Biochemist: Which surface of the target does this nanobody cover? These are the starting sequences.

Target, the Holliday junction branch migration subunit RuvA from Candidatus Kaiserbacteria: MIRLLEGTIYSTESDALVVVVGGVGYQVFTPHAGSFAVGSNVVLHTHHAVRETALDLFGFATVTELLLFELLLKVPKIGPRSALQVMTQASPQLLIDAISRGDAGYLQKLSGIGKKTCENIMTQLHGKLPPELEMAAIQTGAGGLTPAQADAIDALIALGYVPDAARSAVQTLTTETDELTTNQIVTLALKQIQ

Binder: QVQLQESGGGLVQAGGSLRLSCAASGTTYNINTMGWYRQAPGKERELVAGINYYGSTNYADSVKSRFTISRDNAKNTVYLQMNSLKPEDTAVYYCAAKLWNQADKDYWGQGTQVTVSS

This is the structural model for those sequences.
Amino acid sequence: MIRLLEGTIYSTESDALVVVVGGVGYQVFTPHAGSFAVGSNVVLHTHHAVRETALDLFGFATVTELLLFELLLKVPKIGPRSALQVMTQASPQLLIDAISRGDAGYLQKLSGIGKKTCENIMTQLHGKLPPELEMAAIQTGAGGLTPAQADAIDALIALGYVPDAARSAVQTLTTETDELTTNQIVTLALKQIQ
Amino acid sequence: QVQLQESGGGLVQAGGSLRLSCAASGTTYNINTMGWYRQAPGKERELVAGINYYGSTNYADSVKSRFTISRDNAKNTVYLQMNSLKPEDTAVYYCAAKLWNQADKDYWGQGTQVTVSS
């Protein structure tokens, strides 16, 4: 069972790399394969997907991403190719954050993943993340707010709302609220709370 | 809204070094790719160096071996170490980023001037 590949990228495709290790070229499916530069070195943590007609390698730059991929495979109707597509549409941080919250609408809104797939993910995985991924979710909220979003949270707290409710309401409005002012964000967040 | 803030530009003599930094804010996502572009007066904007989330890098031929791109994913920050600078490296340097789920949209910084005197 191949669990790690360290090699040189020989070629890239939209969803796969060819990684040369000791003169052997391995085809490895990975999120955003086209973002890799030919000739660069890579270390990938791999999952073997064994099927009657295929032996496919799926590879990820970190153990965290490999764990997320393998968790997604436990979701009904999510096979290896669907799990790859999910991880291409949603970053590791977004997936961990959404699963920790149990919030299918949040994941759908920010990633564009189909509604039913997001619901299936939450049903199966909410409350079942390994401890190392739970710690990653705690860190996601601290680094992702715009100044306007942070000001809106402070304004809601000043109005008397509980900090967790204020943060949740504003974070539900995340990058879809590009170019909104603090006052516009507060107005929209108040609709969420009421 | 993603906002990109460049720093580290300035005036330097030929053969000198500068280090550019660019910090991204305003997103809860990982940024997929970050990079540096430059535009000299009267010329088109050109890629200098790019780096993906995983650390895979690419460089323009004109800067290979002299420039090094790196990133800190925890800080959403990209760096460009520029060594052995030449007068032809004089340009406005722009930071660029692509989000994980917005492959067709580039976000741009305001630019920082790099001037290399002979």
């Amino acid at each position: 069972m191949i669990r790690l590949l360290e090699g040189t990228i020989y070629s890239t495709e939209s969803d796969a790399l060819v990684v040369v290790v000791g003169g052997v070229g391995y085809q490895v499916f990975t999120p955003h394969a086209g973002s890799f530069a030919v000739g660069s070195n890579v270390v990938l943590h791999t999952h073997h997907a064994v099927r009657e007609t295929a032996l496919d390698l799926f590879g990820f730059a970190t153990v965290t991403e490999l764990l997320l991929f393998e968790l997604l495979l436990k979701v009904p109707k999510i096979g290896p190719r669907s799990a790859l597509q999910v991880m291409t549409q949603a970053s590791p941080q977004l997936l961990i954050d959404a699963i920790s919250r149990g919030d299918a609408g949040y994941l759908q809104k920010l990633s564009g993943i189909g509604k039913k797939t997001c619901e299936n993910i939450m049903t199966q995985l909410h409350g079942k993340l390994p401890p190392e991924l739970e710690m990653a979710a705690i860190q996601t909220g601290a680094g992702g707010l715009t100044p306007a979003q942070a000001d809106a949270i402070d304004a809601l707290i000043a109005l008397g709302y509980v900090p967790d409710a204020a943060r949740s309401a504003v974070q539900t409005l995340t990058t879809e609220t590009d170019e909104l002012t603090t006052n516009q964000i507060v107005t929209l967040a108040l609709k969420q709370i009421q | 809204q993603v906002q990109l803030q460049e720093s580290g530009g300035g005036l330097v003599q030929a053969g000198g070094s500068l280090r550019l930094s660019c910090a991204a804010s305003g997103t809860t996502y990982n940024i997929n790719t970050m990079g540096w572009y430059r535009q000299a007066p009267g010329k088109e904007r050109e890629l200098v160096a790019g780096i993906n989330y995983y650390g895979s890098t690419n460089y323009a031929d004109s800067v290979k071996s002299r420039f090094t791109i790196s990133r800190d994913n925890a800080k959403n920050t990209v760096y460009l170490q520029m060594n052995s600078l030449k007068p032809e490296d004089t340009a406005v340097y722009y930071c660029a980023a692509k989000l994980w789920n917005q492959a067709d949209k580039d976000y741009w910084g305001q630019g920082t001037q790099v001037t290399v005197s002979s």

Structural biologist: It covers a patch of helices and loops, including target H32 to A37, A61 and E65, M87 to L94, and L110. Binder Y29 and N32 in CDR1, N52, Y54 and S56 in CDR2, and W100 and N101 in CDR3 make the contacts, numbered sequentially along the chain rather than by an antibody scheme. All structures and outcomes here are computed, and none is confirmed by experiment.

Biochemist: We compare each variant with the reference, the best design so far. What happens with Y29→Q, N30→V and N101→Y together?

Structural biologist: Predicted binding is greatly reduced, and no reliable pose emerges. In the starting design, binder Y29 rests on target L94 and L110, N30 grazes target S91, and N101 meets target Q89 and hydrogen-bonds to the L110 backbone. Polar glutamine may suit those leucines poorly, or tyrosine may crowd position 101, but the effects can't be separated.

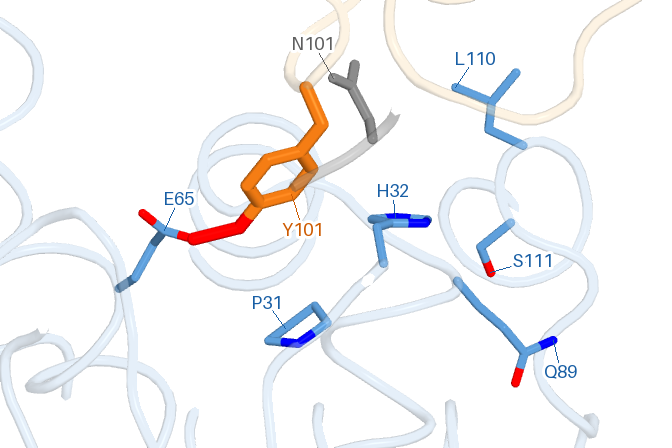
N101→Y near target Q89, L110 and S111, with the old side chain gray, the new one orange and target residues blue. Each close-up shows one of several predicted models, with close polar atoms joined by dashes; some don't hold up in repeat predictions, and the text doesn't count them.

Biochemist: What about N32→I in CDR1?

Structural biologist: It improves predicted binding and becomes the reference. The asparagine touched and hydrogen-bonded to target H32. In a shifted pose, isoleucine gives up that bond and lies against target H32 and S35. Nonpolar contact with the histidine ring is probably worth more here than the hydrogen bond.

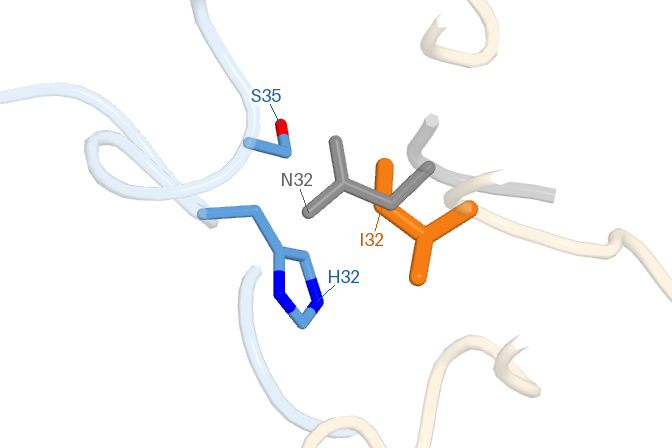
N32→I beside target H32 and S35.

Biochemist: And T28→A, in the same loop?

Structural biologist: Predicted binding is improved, so alanine is carried forward. Threonine only brushed target G143, and after the binder repositions, alanine only brushes target L110. Such faint contacts don't explain the gain, though a smaller side chain may let the loop settle better.

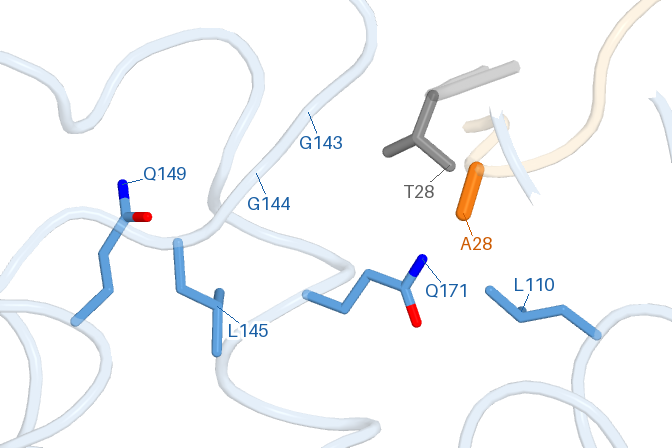
T28→A with target L110, G143, G144 and L145.

Biochemist: How does the combination of G26→T, Y29→I and N30→G fare?

Structural biologist: It gives improved predicted binding, and all three mutations enter the reference. The pose moves, and binder I29 keeps the tyrosine's contact with target L110 while adding a backbone hydrogen bond to target S91. Glycine gives up the bonds that N30 was by now making to target S91 and Q93, and binder W100 leaves target Q89. Position 26 has no lasting contact before or after. Isoleucine is a natural partner for leucine, but this variant alone can't assign the credit.

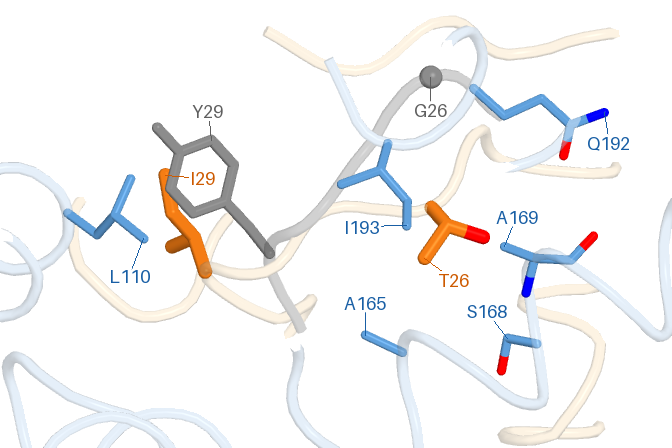
Y29→I and G26→T, with the old binder overlaid on the new pose, among target residues including L110, A165 and S168.

Biochemist: In CDR3, what does W100→H do?

Structural biologist: Predicted binding is sharply reduced. Tryptophan sits against target H32, A90, S91 and P92, hydrogen-bonding to H32 and the M87 backbone. Histidine keeps most of this and adds bonds to the target T88 and A90 backbones, but loses P92. The pose also changes, taking binder Y54 off target E65 and onto F60. I infer that the broad indole surface matters more than extra polar contacts.

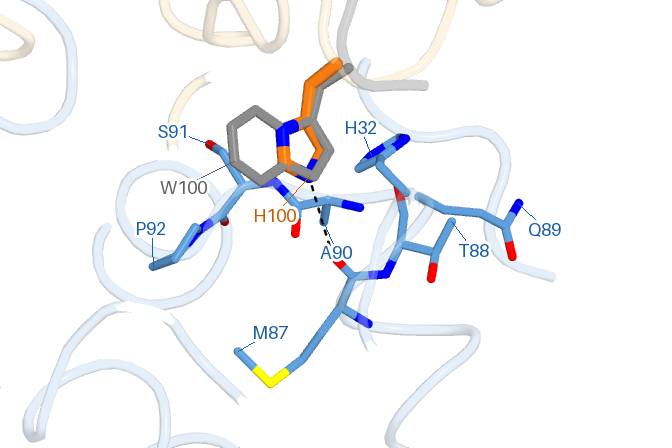
W100→H with target H32 and M87 through P92.

Biochemist: And A103→S, further along that loop?

Structural biologist: Predicted binding is essentially unchanged, and the reference keeps alanine. Either residue only skims target H32. Binder W100 regains target Q89, without evident benefit. Position 103 seems peripheral enough to tolerate a small hydroxyl group.

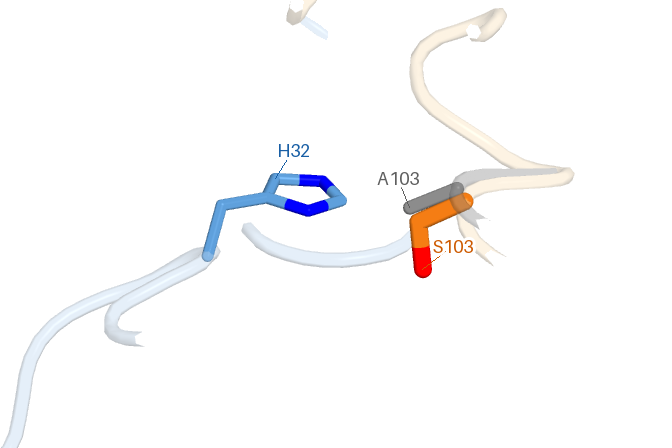
A103→S near target H32.

Biochemist: What comes of S56→M, T57→W and N101→T?

Structural biologist: They reduce predicted binding. Binder S56 touches target F36 and hydrogen-bonds to S40 and the A37 backbone. Methionine reaches target F36 and V42 but loses those bonds. Position 57 stays at the fringe of target A37. T101 retains target S111 and the bond to the L110 backbone, and now bonds to the Q89 backbone instead of resting against that residue. Binder N52 also loses a bond to target S35 as the pose adjusts. The lost CDR2 bonds are a plausible cause, though no mutation is isolated.

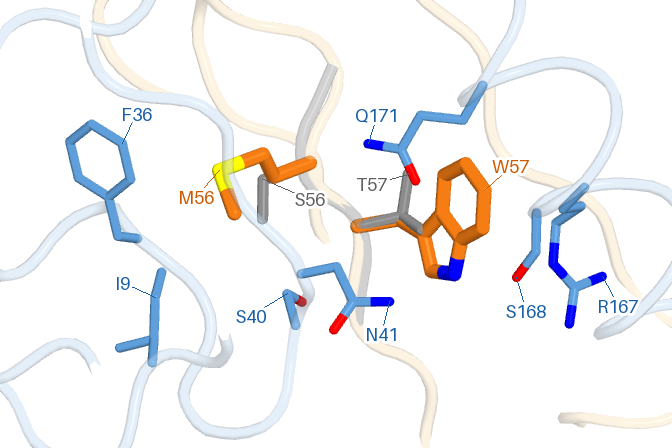
S56→M and T57→W, with the old binder overlaid on the new pose, near target F36, S40 and N41.

Biochemist: Back in CDR1, how about I32→Q?

Structural biologist: There is a large reduction in predicted binding. Glutamine still lies against target H32, but the binder shifts and its N101 loses target S111, while W100 picks up target T88 and Q89. A polar amide, with no hydrogen bond to repay its burial, seems a poor substitute for isoleucine.

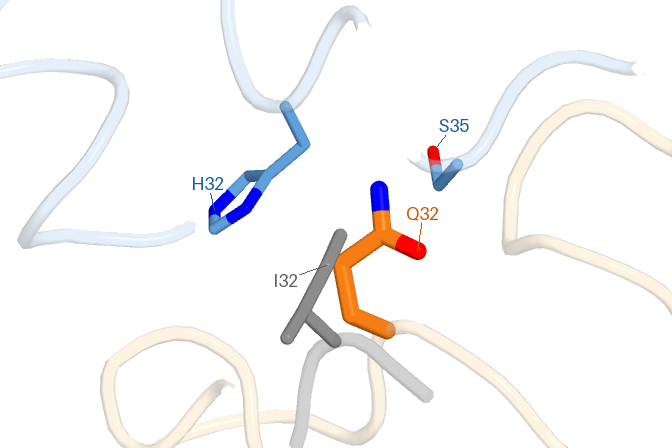
I32→Q beside target H32 and S35.

Biochemist: What is the effect of A28→F?

Structural biologist: Predicted binding is much reduced. Alanine sits lightly by target S91, L94, Y106 and L110. Phenylalanine meets target D97 and makes a backbone hydrogen bond to S91, but the binder is displaced: its I29 leaves target L110 and its Y54 leaves target E65. Together with the gain on replacing threonine, this suggests that position 28 should stay small.

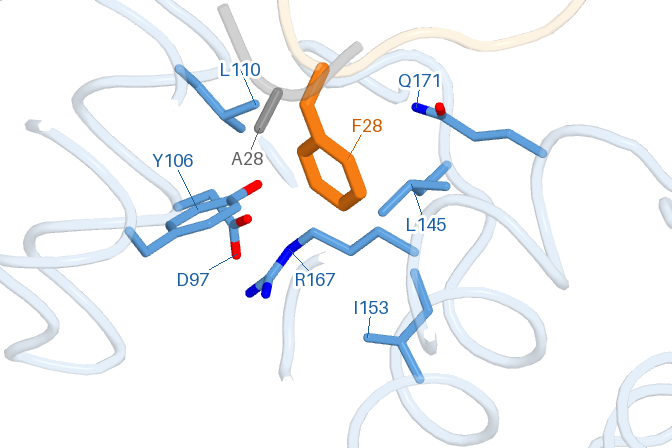
A28→F with target D97, Y106 and L110.

Biochemist: And N52→T in CDR2?

Structural biologist: That strongly reduces predicted binding. Asparagine hydrogen-bonds to both the side chain and the backbone of target S35. Threonine still touches that serine in an altered pose, but the bonds are gone. It probably lacks the amide's reach and geometry, so being polar isn't enough.

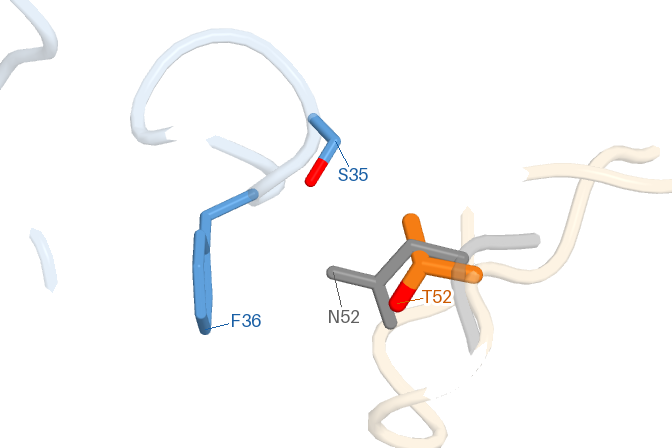
N52→T next to target S35 and F36.

Biochemist: What does S56→D do by itself?

Structural biologist: Predicted binding is reduced. Aspartate preserves serine's contact with target F36 and its bonds to A37 and S40, and with a change of pose binder W100 even gains target T88 and Q89. The contacts don't account for the loss. Partly burying a charge may be the cost.

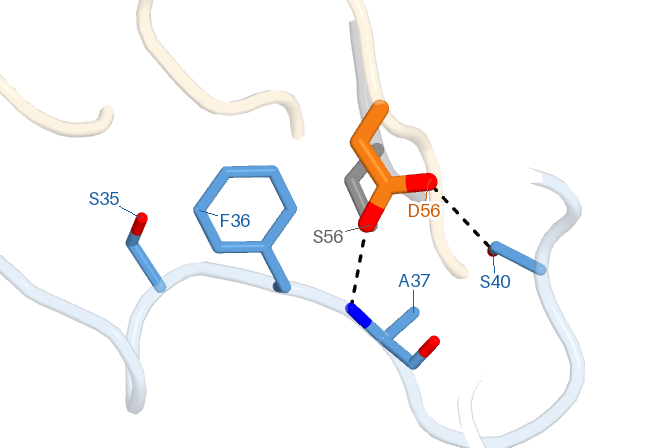
S56→D with target S35, F36, A37 and S40.

Biochemist: Suppose Y53→R, S56→T and N58→G come together?

Structural biologist: Predicted binding is heavily reduced, with no trustworthy placement of the binder. In the reference, binder Y53 hydrogen-bonds to target Q93, S56 bonds to target A37 and S40, and N58 hardly reaches A37. A new charge, an added branch and a more flexible backbone could each disturb CDR2, and I can't tell which does.

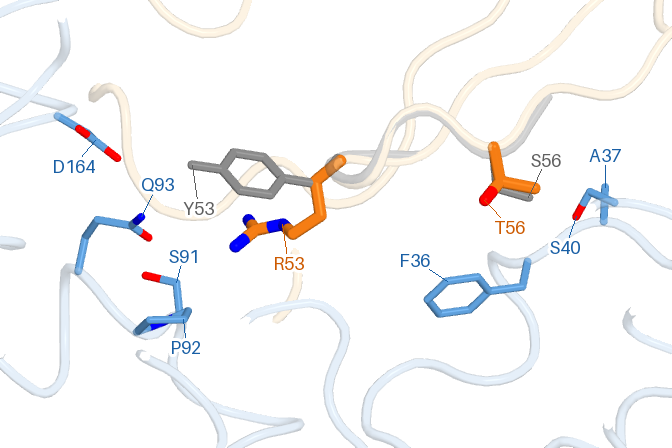
S56→T and Y53→R, with the variant overlaid on the earlier pose, near target F36, A37, S40 and Q93.

Biochemist: How about T26→S, T57→F and N101→T?

Structural biologist: The result is greatly reduced predicted binding. In the new pose, binder S26 grazes target G143, and F57, much like the threonine before it, stays marginal near target A37 and S40. T101 keeps target Q89 and S111 but loses asparagine's bond to the L110 backbone. That may contribute, but the earlier T101 variant kept the bond and also fell behind, so it is unlikely to be the whole story.

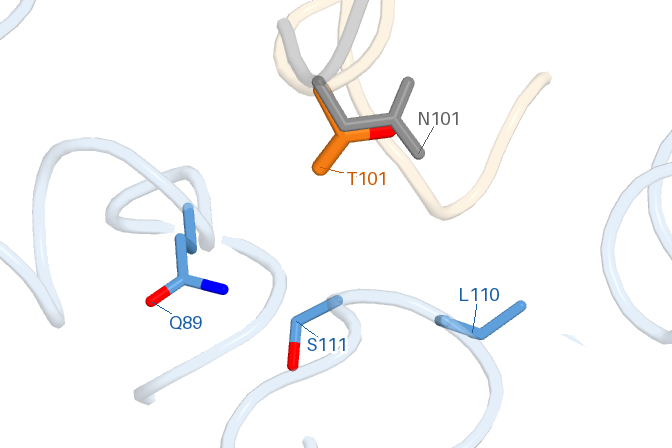
N101→T, with the old binder overlaid on the new pose, beside target Q89, L110 and S111.

Biochemist: What if T26→G restores the starting residue?

Structural biologist: Predicted binding is reduced, although neither residue makes steady contact with the target. The pose rearranges: binder Y53 gains target E65 and P92, Y54 moves away from E65 toward P31, and N101 slips from target Q89 and S111. Threonine therefore helps in this background, perhaps by restraining CDR1 more than glycine can.

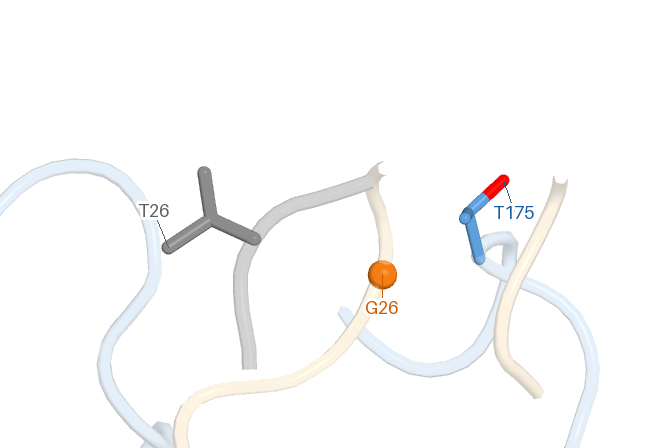
T26→G, with the old binder overlaid on the new pose and target T175 drawn.

Biochemist: What happens with Y54→D?

Structural biologist: Predicted binding is drastically reduced, and the complex has no dependable pose. Tyrosine lies against target F36, A61, T62 and E65 and hydrogen-bonds to E65. Aspartate removes the aromatic surface and would bring a negative charge toward that glutamate, both likely penalties.

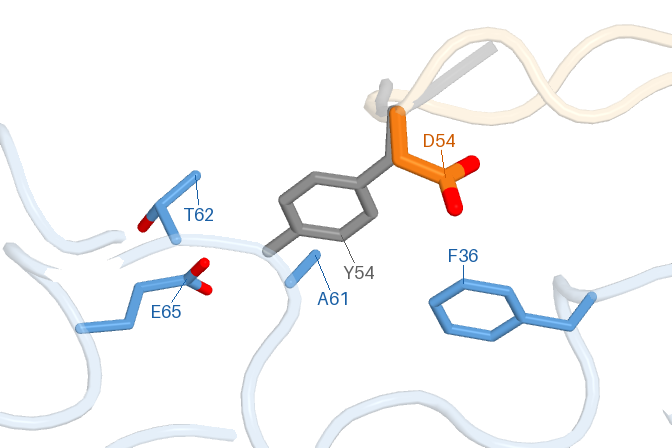
Y54→D, with the variant overlaid on the earlier pose, among target F36, A61, T62 and E65.

Biochemist: And I32→T?

Structural biologist: It reduces predicted binding, though less than glutamine does. Threonine still touches target H32, but the pose drifts and binder N101 loses target Q89, which W100 gains. Threonine shares isoleucine's branching with less hydrocarbon surface, which fits a preference for nonpolar contact here.

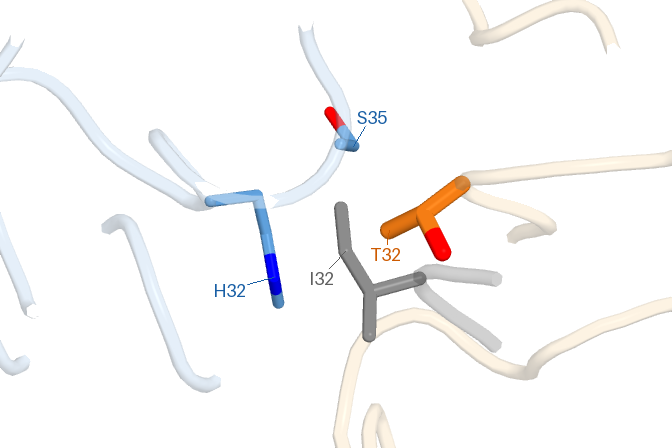
I32→T beside target H32 and S35.

Biochemist: What do A28→F, I32→L and N52→V do together?

Structural biologist: They reduce predicted binding by a wide margin. Binder F28 replaces alanine's light contacts by leaning on target Y106 and A142, L32 stays against target H32, and V52 touches target S35 without asparagine's hydrogen bonds. In the shifted pose, binder N101 bonds to the backbone of target S111 instead of L110. Phenylalanine at 28 is costly alone, as is replacing N52 with threonine, so this says little about leucine.

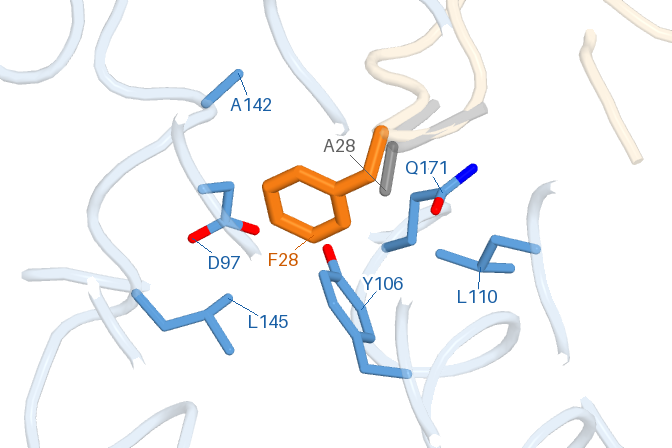
A28→F, with the old binder overlaid on the new pose, near target Y106, L110 and A142.

Biochemist: How does Y54→E fare?

Structural biologist: Predicted binding is reduced, less severely than with aspartate. Glutamate keeps target F36 and A61 and reaches V42, but loses T62 and E65. The binder adjusts, bringing its Y53 to target P31 and F36 and taking N101 off target Q89. The longer side chain may preserve some packing while steering its charge away from target E65.

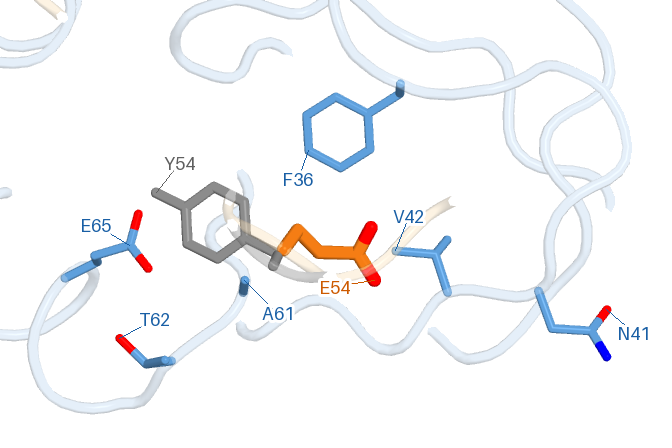
Y54→E with target F36, V42, A61, T62 and E65.

Biochemist: Which design is best overall?

Structural biologist: The one carrying G26→T, T28→A, Y29→I, N30→G and N32→I, all in CDR1. Its predicted binding is greatly improved over the start, and its interface is modelled with confidence.

Its sequence is: QVQLQESGGGLVQAGGSLRLSCAASTTAIGIITMGWYRQAPGKERELVAGINYYGSTNYADSVKSRFTISRDNAKNTVYLQMNSLKPEDTAVYYCAAKLWNQADKDYWGQGTQVTVSS

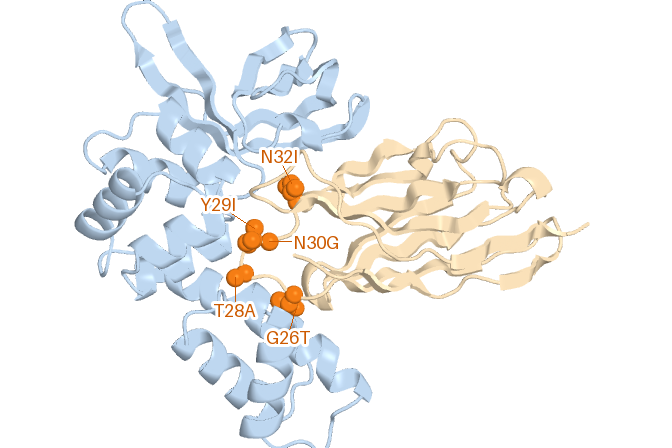
The final complex, with the target pale blue, the binder pale orange and side chains that differ from the start as orange spheres.

Biochemist: So what does this target want from a binder?

Structural biologist: The predictions favor large aromatics at binder positions 54 and 100: tyrosine against target F36, A61, T62 and E65, and tryptophan against target H32 and A90 to P92. They favor neutral hydrogen-bonding residues in CDR2, with N52 on target S35 and S56 on target A37 and S40. Binder Y53 on target Q93 and N101 on the target L110 backbone look worth keeping, though neither is changed alone.

In CDR1, they favor isoleucine at 32 against target H32, a small residue at 28, and threonine over glycine at 26. Binder I29, against target L110, and G30 are supported only as part of a combination. The predictions argue against bulk at 28, polar side chains at 32, acids at 54 or 56, losing the amide at 52, and trading the tryptophan's surface for extra hydrogen bonds.